A minibinder against a carboxypeptidase regulatory-like domain

A proline in a surface loop, the middle one of three in a row, is the most distinctive residue of this site. Its ring offers a rigid, nonpolar surface, and nearby lie strands rich in serine, threonine and aromatic residues. The target is a carboxypeptidase regulatory-like domain-containing protein from Pirellulaceae, and the binder is a helical miniprotein of 63 residues. All structures and effects described here are predictions from a structural model, plausible but unverified by experiment.

Target sequence: MLAGCEEAKPGLKGVQGKVTVDGQPAPEGSQVSFNLVGGSYSFTTRTSATGEYSYLPPPQAPLEAGEYEVAVLPPPSQTTTDETGLSIEVKTKGAPKNYGKFSDPKSSGIKATLGGEVITLDIAVET

Starting binder: QSFYEFFRRNGYREREYYDWVYNFQFNYYVREYGIRDRREFDRIFRRREREYGEYFYREFFAQ

In the starting model, the binder's second helix lies along the target's strands, with Asp19, Tyr22, Asn23 and Asn27 meeting the stretch from the target's Tyr41 to Arg46. Binder residues Phe3, Phe6, Phe7 and Trp20 gather around the target's Pro58. Each step makes one substitution in the incumbent, the best design up to that point, and is judged against it.

1. With R48N, the binder is predicted to grip the target far worse. Arg48, in the binder's third helix, has no lasting contact with the target, yet the asparagine variant cannot be placed reliably on the site. No lost contact accounts for this. Asparagine is less comfortable in a helix than arginine, so the cost may lie in the binder's own fold.

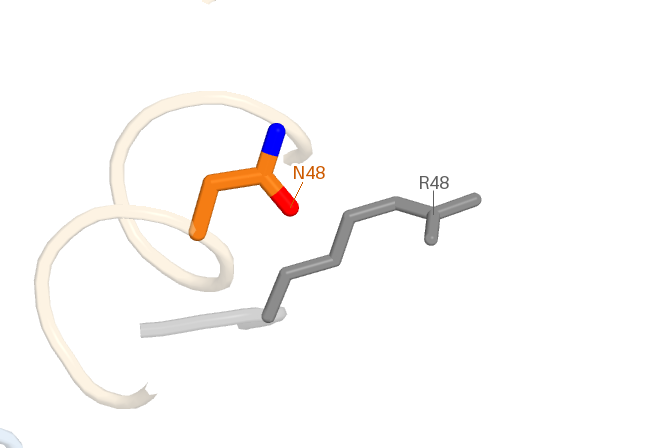
Close-up of R48N laid onto the earlier pose, with the old side chain gray and the new one orange; target residues, blue in these close-ups, are too distant to appear here. Here and below, any dashes link polar atoms that lie close in one sampled model; a bond that most other predictions lack is treated as absent in the text.

2. The Y12R variant is computed to engage the target much less strongly than the incumbent. Tyr12, in the loop after the binder's first helix, rests against the target's Leu56 and forms a hydrogen bond to its backbone. With arginine, the model finds no dependable arrangement of the complex. A flexible, charged chain is probably a poor stand-in for a ring that both covers a leucine and holds a hydroxyl in place.

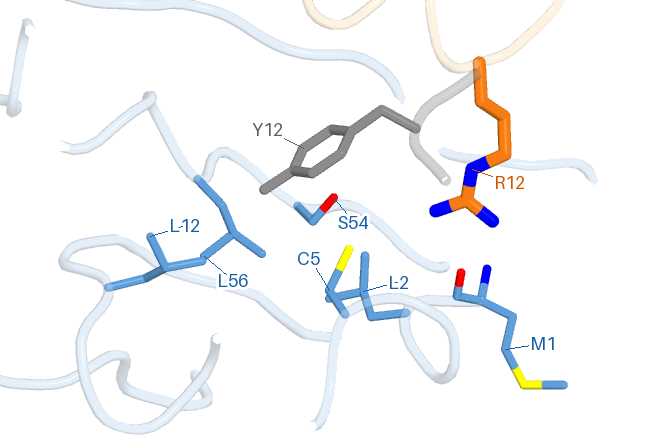
Y12R laid onto the earlier pose, with target residues including Leu12, Ser54 and Leu56.

3. Once F7I is made, the binder is expected to bind far more loosely. Phe7, in the first helix, lies against the target's Pro58, and the isoleucine variant has no trustworthy docked position. Aromatic faces pair well with proline rings. Isoleucine is also hydrophobic, but it is shorter and branched near the backbone, and presumably cannot supply the same flat surface.

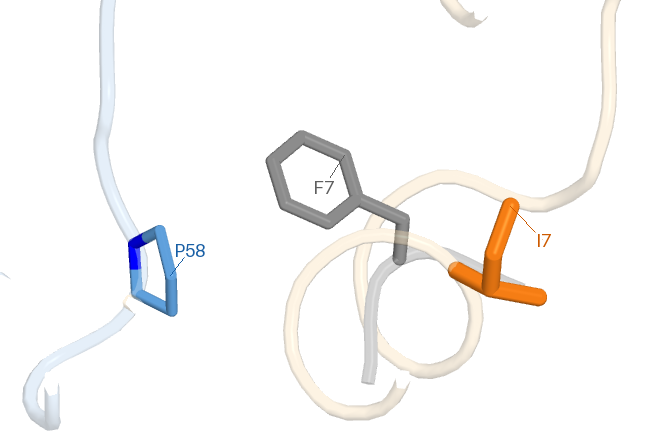
F7I laid onto the earlier pose, beside the target's Pro58.

4. In terms of predicted binding, E16M makes the binder far inferior to the incumbent. Glu16, in the second helix, only grazes the target's Ser54, but with methionine the placement of the binder becomes uncertain. So slight a contact hardly explains the loss. The carboxylate may matter within the binder, where it has several arginines as neighbors in sequence.

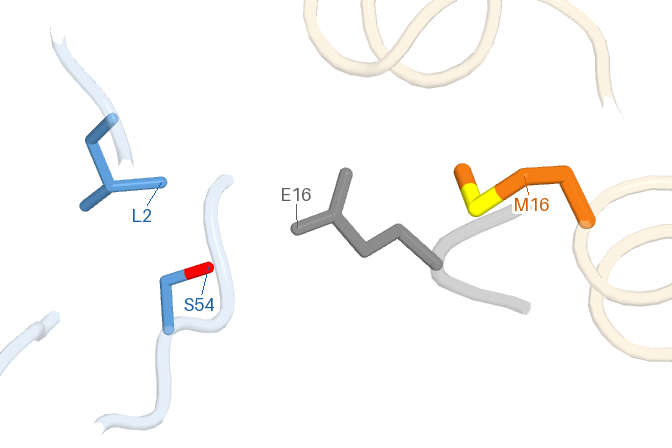
E16M laid onto the earlier pose, with the target's Leu2 and Ser54.

5. Here R13N is examined, and modelled binding is greatly enhanced by it. Neither arginine nor asparagine at this loop position keeps in touch with the target. The binder, however, settles into a different position, and its Arg15 no longer sits with its positive charge next to that of the target's Arg46. Asparagine often suits turns, so it may reshape the loop and relieve that repulsion indirectly. R13N is carried forward in the new incumbent.

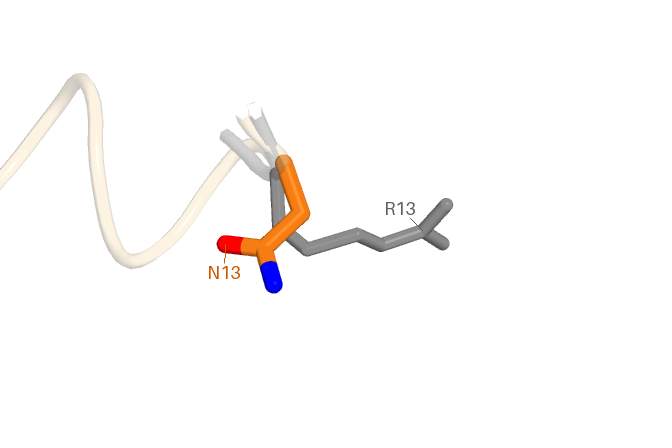
R13N, with no target residue near enough to be drawn.

6. With F7M, the predicted grip on the target is much weaker. Methionine still reaches the target's Pro58, as phenylalanine does. The binder's Tyr12 now meets that proline too, and its Arg15 gains hydrogen bonds to the target's Ser54, but these additions do not rescue the variant. As with isoleucine, the likely lesson is that a nonpolar chain does not reproduce the fit of the phenyl ring.

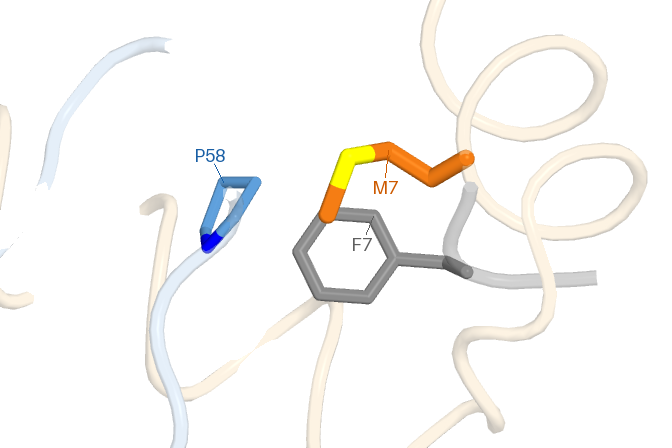
F7M beside the target's Pro58.

7. The N10E variant engages the target far less strongly than the incumbent, according to the model. Asn10, in the first helix, makes no persistent contact with the target. Glutamate brushes the target's Lys9, and the binder's Tyr12 comes to lean on the same lysine. Opposite charges might seem promising, but no salt bridge appears, and the contacts leave the loss unexplained. Asparagine may be better at ending the helix and starting the loop.

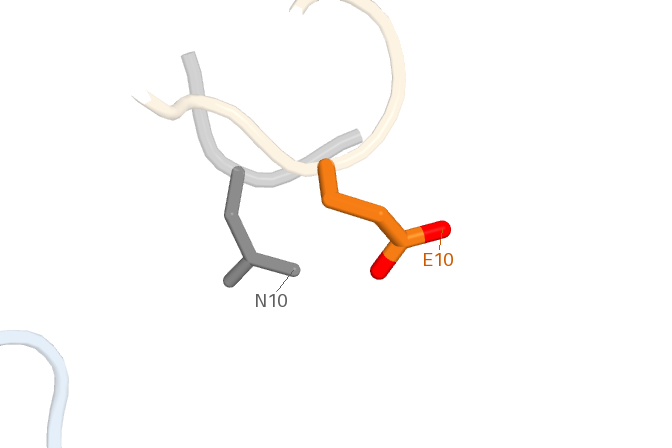
N10E, with the old binder laid onto the new pose and no target residue within drawing range.

8. Once N27M is introduced, the binder is predicted to bind much more loosely. Asn27, in the second helix, lies against the target's Tyr41 and forms a hydrogen bond to the backbone of its Ser42. The methionine variant yields no convincing complex. Exposed strand backbone needs a polar partner, and the loss of the amide that supplies one is a plausible cause.

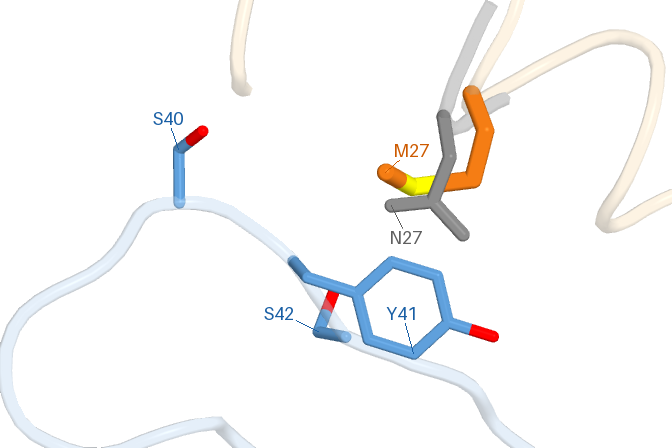
N27M laid onto the earlier pose, with the target's Ser40, Tyr41 and Ser42.

9. For binding the target, F3H is expected to leave the binder far inferior to the incumbent. Phe3, near the binder's amino terminus, covers the target's Pro58 and Gln60, whereas the histidine variant has no reliable bound position. Histidine keeps a flat ring, but a smaller and more polar one, which probably serves this patch less well.

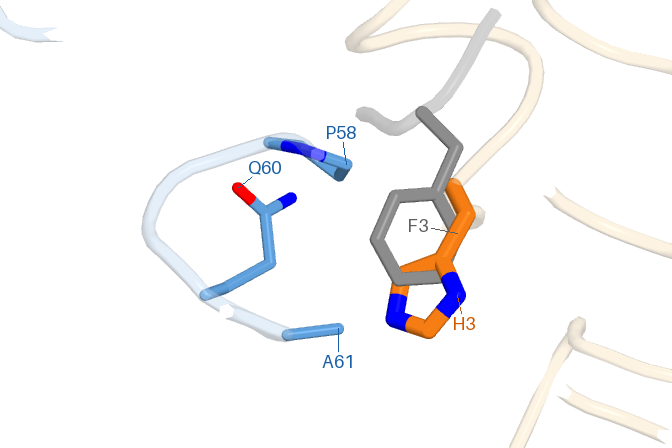
F3H with the target's Pro58, Gln60 and Ala61.

10. Here the substitution is N23L, and computed binding is sharply diminished by it. Asn23, in the middle of the second helix, nestles against the target's Phe43 and Tyr55 and forms a hydrogen bond to the backbone of its Thr44. With leucine, the model cannot dock the binder with any assurance. Leucine is similar in size and might seem suited to aromatic neighbors, but it would leave that backbone group without its partner.

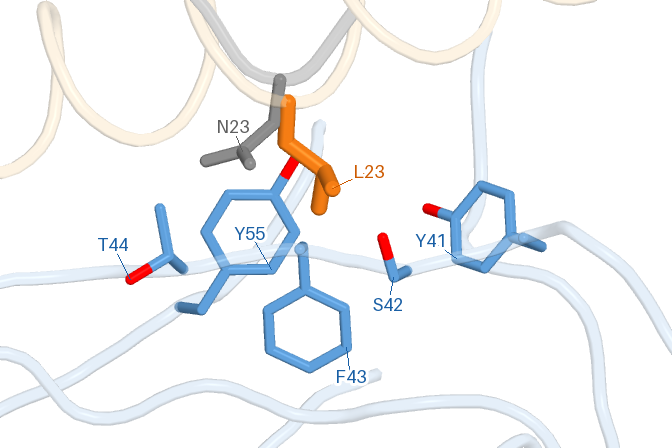
N23L laid onto the earlier pose, with target residues including Phe43, Thr44 and Tyr55.

11. With F7H, the binder is modelled as gripping the target far worse. Histidine preserves the contact with the target's Pro58, so the mere presence of that contact does not decide the result. Isoleucine and methionine offer hydrophobicity without a ring, and histidine offers a ring with less hydrophobicity. Together they suggest that position 7 needs both properties, whether for the proline or for the binder's own core.

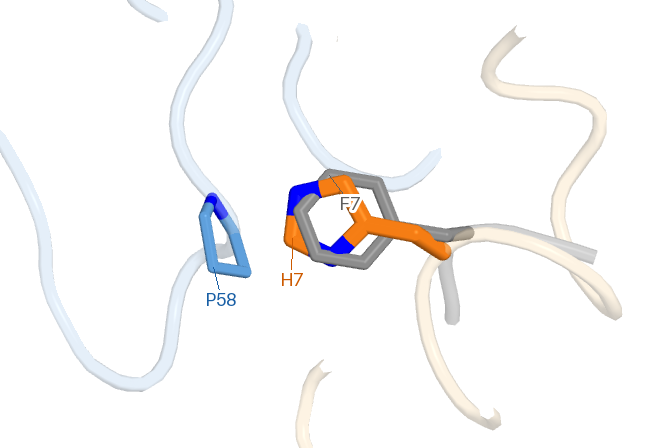
F7H beside the target's Pro58.

12. The R31D variant is predicted to engage the target much less strongly than the incumbent. Arg31, late in the second helix, has no regular partner on the target, and the aspartate variant finds no secure placement. The contacts give no explanation. Reversing the charge could disturb the binder's own ion pairs, and aspartate is also a poor helix former.

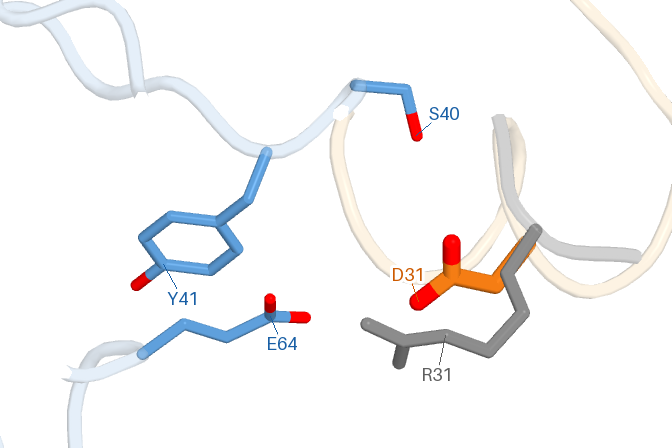
R31D laid onto the earlier pose, with the target's Ser40, Tyr41 and Glu64.

13. Once Y12W is in place, the binder is computed to bind far more loosely. Tryptophan spreads across the target's Lys9, Leu12, Leu56 and Pro58, but lacks the tyrosine's hydrogen bond to the Leu56 backbone. The binder moves, bringing its Trp20 against the target's Ala61 and returning its Arg15 to the vicinity of the target's Arg46. Wider coverage apparently does not repay the lost bond and renewed repulsion. Both this variant and Y12R point to a need for tyrosine's particular shape and hydroxyl.

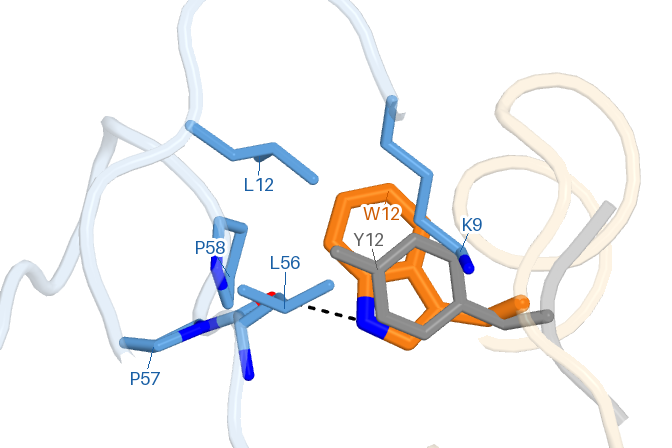
Y12W with the target's Lys9, Leu12, Leu56, Pro57 and Pro58.

14. In terms of modelled binding, R15L makes the binder inferior to the incumbent. In the incumbent, Arg15 of the second helix donates a hydrogen bond to the backbone of the target's Arg46. Leucine makes only glancing contact with that residue, while the binder's Tyr12 picks up a contact with the target's Lys9. Removing the positive charge probably costs a useful bond, since the repulsion has already been relieved.

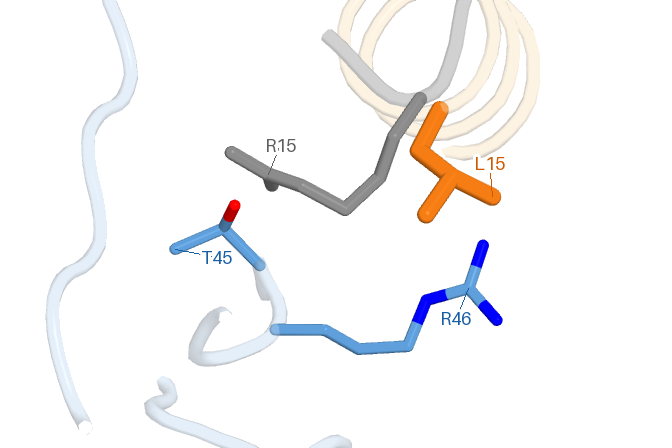
R15L with the target's Thr45 and Arg46.

15. Here Q25W is examined, and predicted binding is enhanced by it. Position 25 is in the second helix, and neither glutamine nor tryptophan there holds a contact with the target, so the interface does not explain the gain. The large ring may brace the binder's helices and steady the neighboring Asn23 and Asn27. Q25W joins R13N in the incumbent.

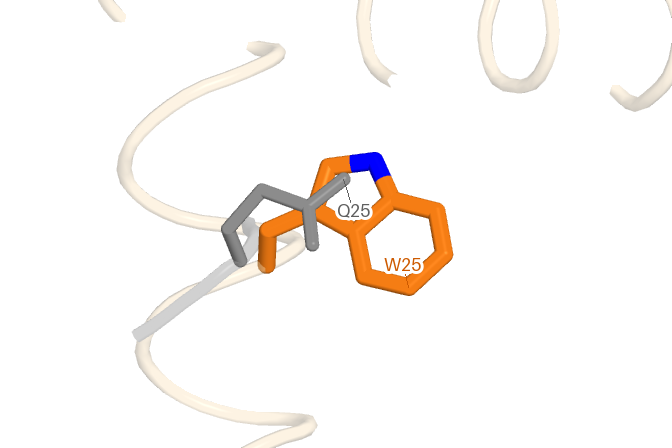
Q25W, with no target residue close enough to be shown.

16. With N27H, the binder is expected to grip the target far worse. Asn27 contacts the target's Tyr41 and the backbone of its Ser42, but the histidine variant has no dependable bound arrangement. Unlike methionine, histidine can form hydrogen bonds, so polarity alone seems insufficient. The position probably requires the compact size and geometry of the asparagine amide.

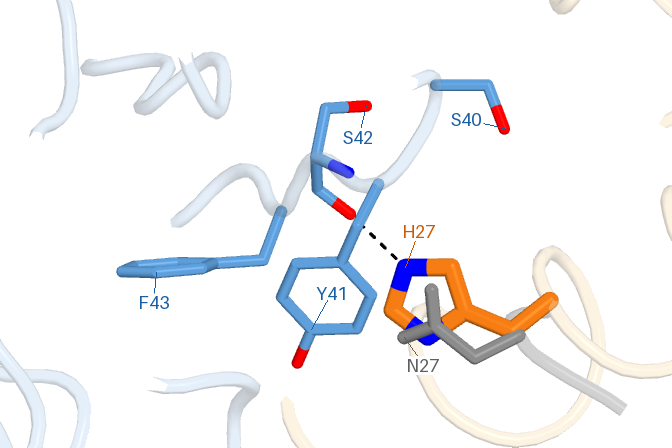
N27H with the target's Ser40, Tyr41, Ser42 and Phe43.

17. The V30M variant engages the target less strongly than the incumbent in the prediction. Val30, in the second helix, just skims the target's Ser40, while methionine presses against both Ser40 and Tyr41. The added contact brings no benefit. The longer, flexible chain may crowd this end of the site, where the binder's Asn27 also meets the target's Tyr41.

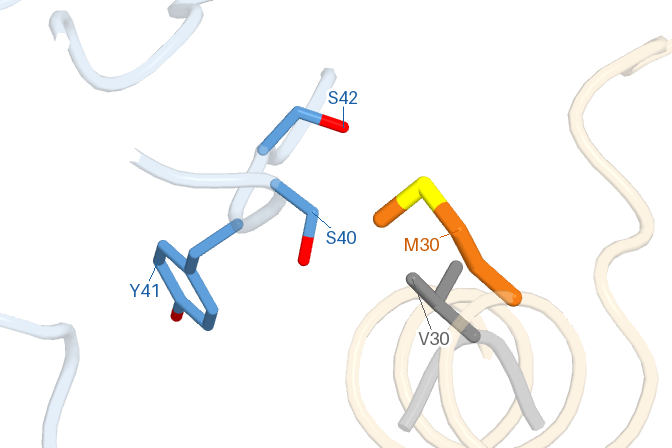
V30M with the target's Ser40, Tyr41 and Ser42.

18. Once E59V is made, the binder is predicted to bind much more loosely. Neither glutamate nor valine at this position in the third helix stays in contact with the target, but the binder's Trp20 loses its hydrogen bond to the backbone of the target's Leu56. Valine is less suited to a helix and may disturb the adjacent phenylalanines, with consequences that reach Trp20.

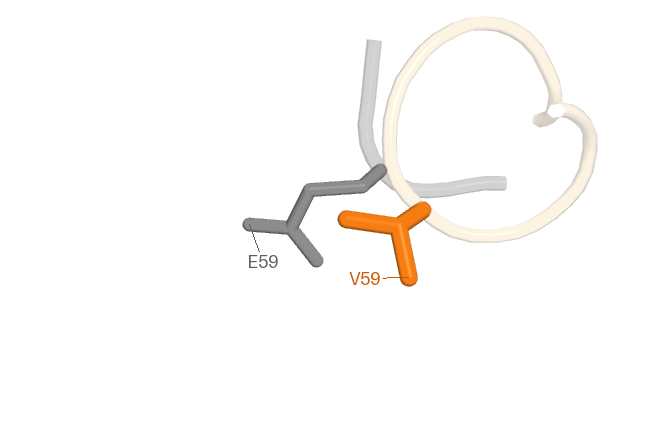
E59V, with no target residue within drawing range.

The best design overall carries R13N and Q25W. It is predicted to bind far better than the starting design, and its interface is modelled with confidence.

Final binder: QSFYEFFRRNGYNEREYYDWVYNFWFNYYVREYGIRDRREFDRIFRRREREYGEYFYREFFAQ

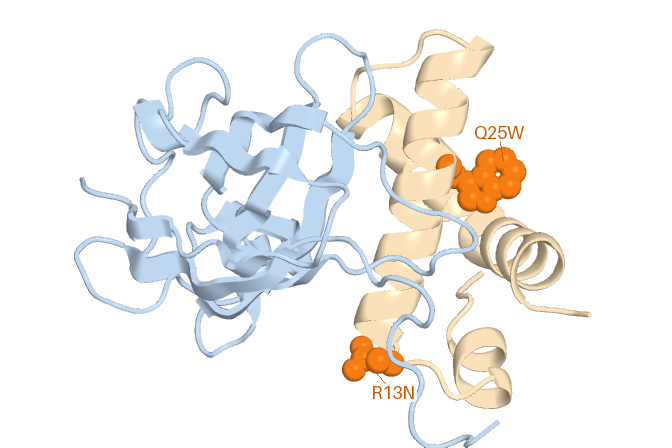
The whole final complex, with the target pale blue, the binder pale orange and the side chains that differ from the start as orange spheres.

Along the target's strands, the predictions favor small, precisely placed polar groups. The binder's Asn23 and Asn27 bond to the backbone of the target's Thr44 and Ser42 while lying against its aromatic residues, and neither tolerates the replacements tried. The binder's Asp19 bonds to the target's Thr45, Arg38 bonds to its Ser42, and Tyr22 rests on its Thr44, though these roles are not tested by substitution.

Around the target's Pro58, the predictions favor large, hydrophobic rings. In the final model, the binder's Trp20 covers the target's Tyr55, Pro57 and Pro58 and bonds to the Leu56 backbone, while binder residues Phe56, Phe60 and Phe61 share the target's Pro58, Gln60 and Ala61. Phe3, Phe7 and Tyr12 of the binder are not among the main contacts of that model, yet every replacement tried for them is strongly disfavored.

The predictions argue against crowding the target's Arg46 with positive charge, surrendering backbone hydrogen bonds, or adding bulk merely to touch more surface. They also call for care away from the interface, where several substitutions are costly and where both gains arise: the favored design has asparagine in the loop at position 13 and tryptophan in the helix at position 25.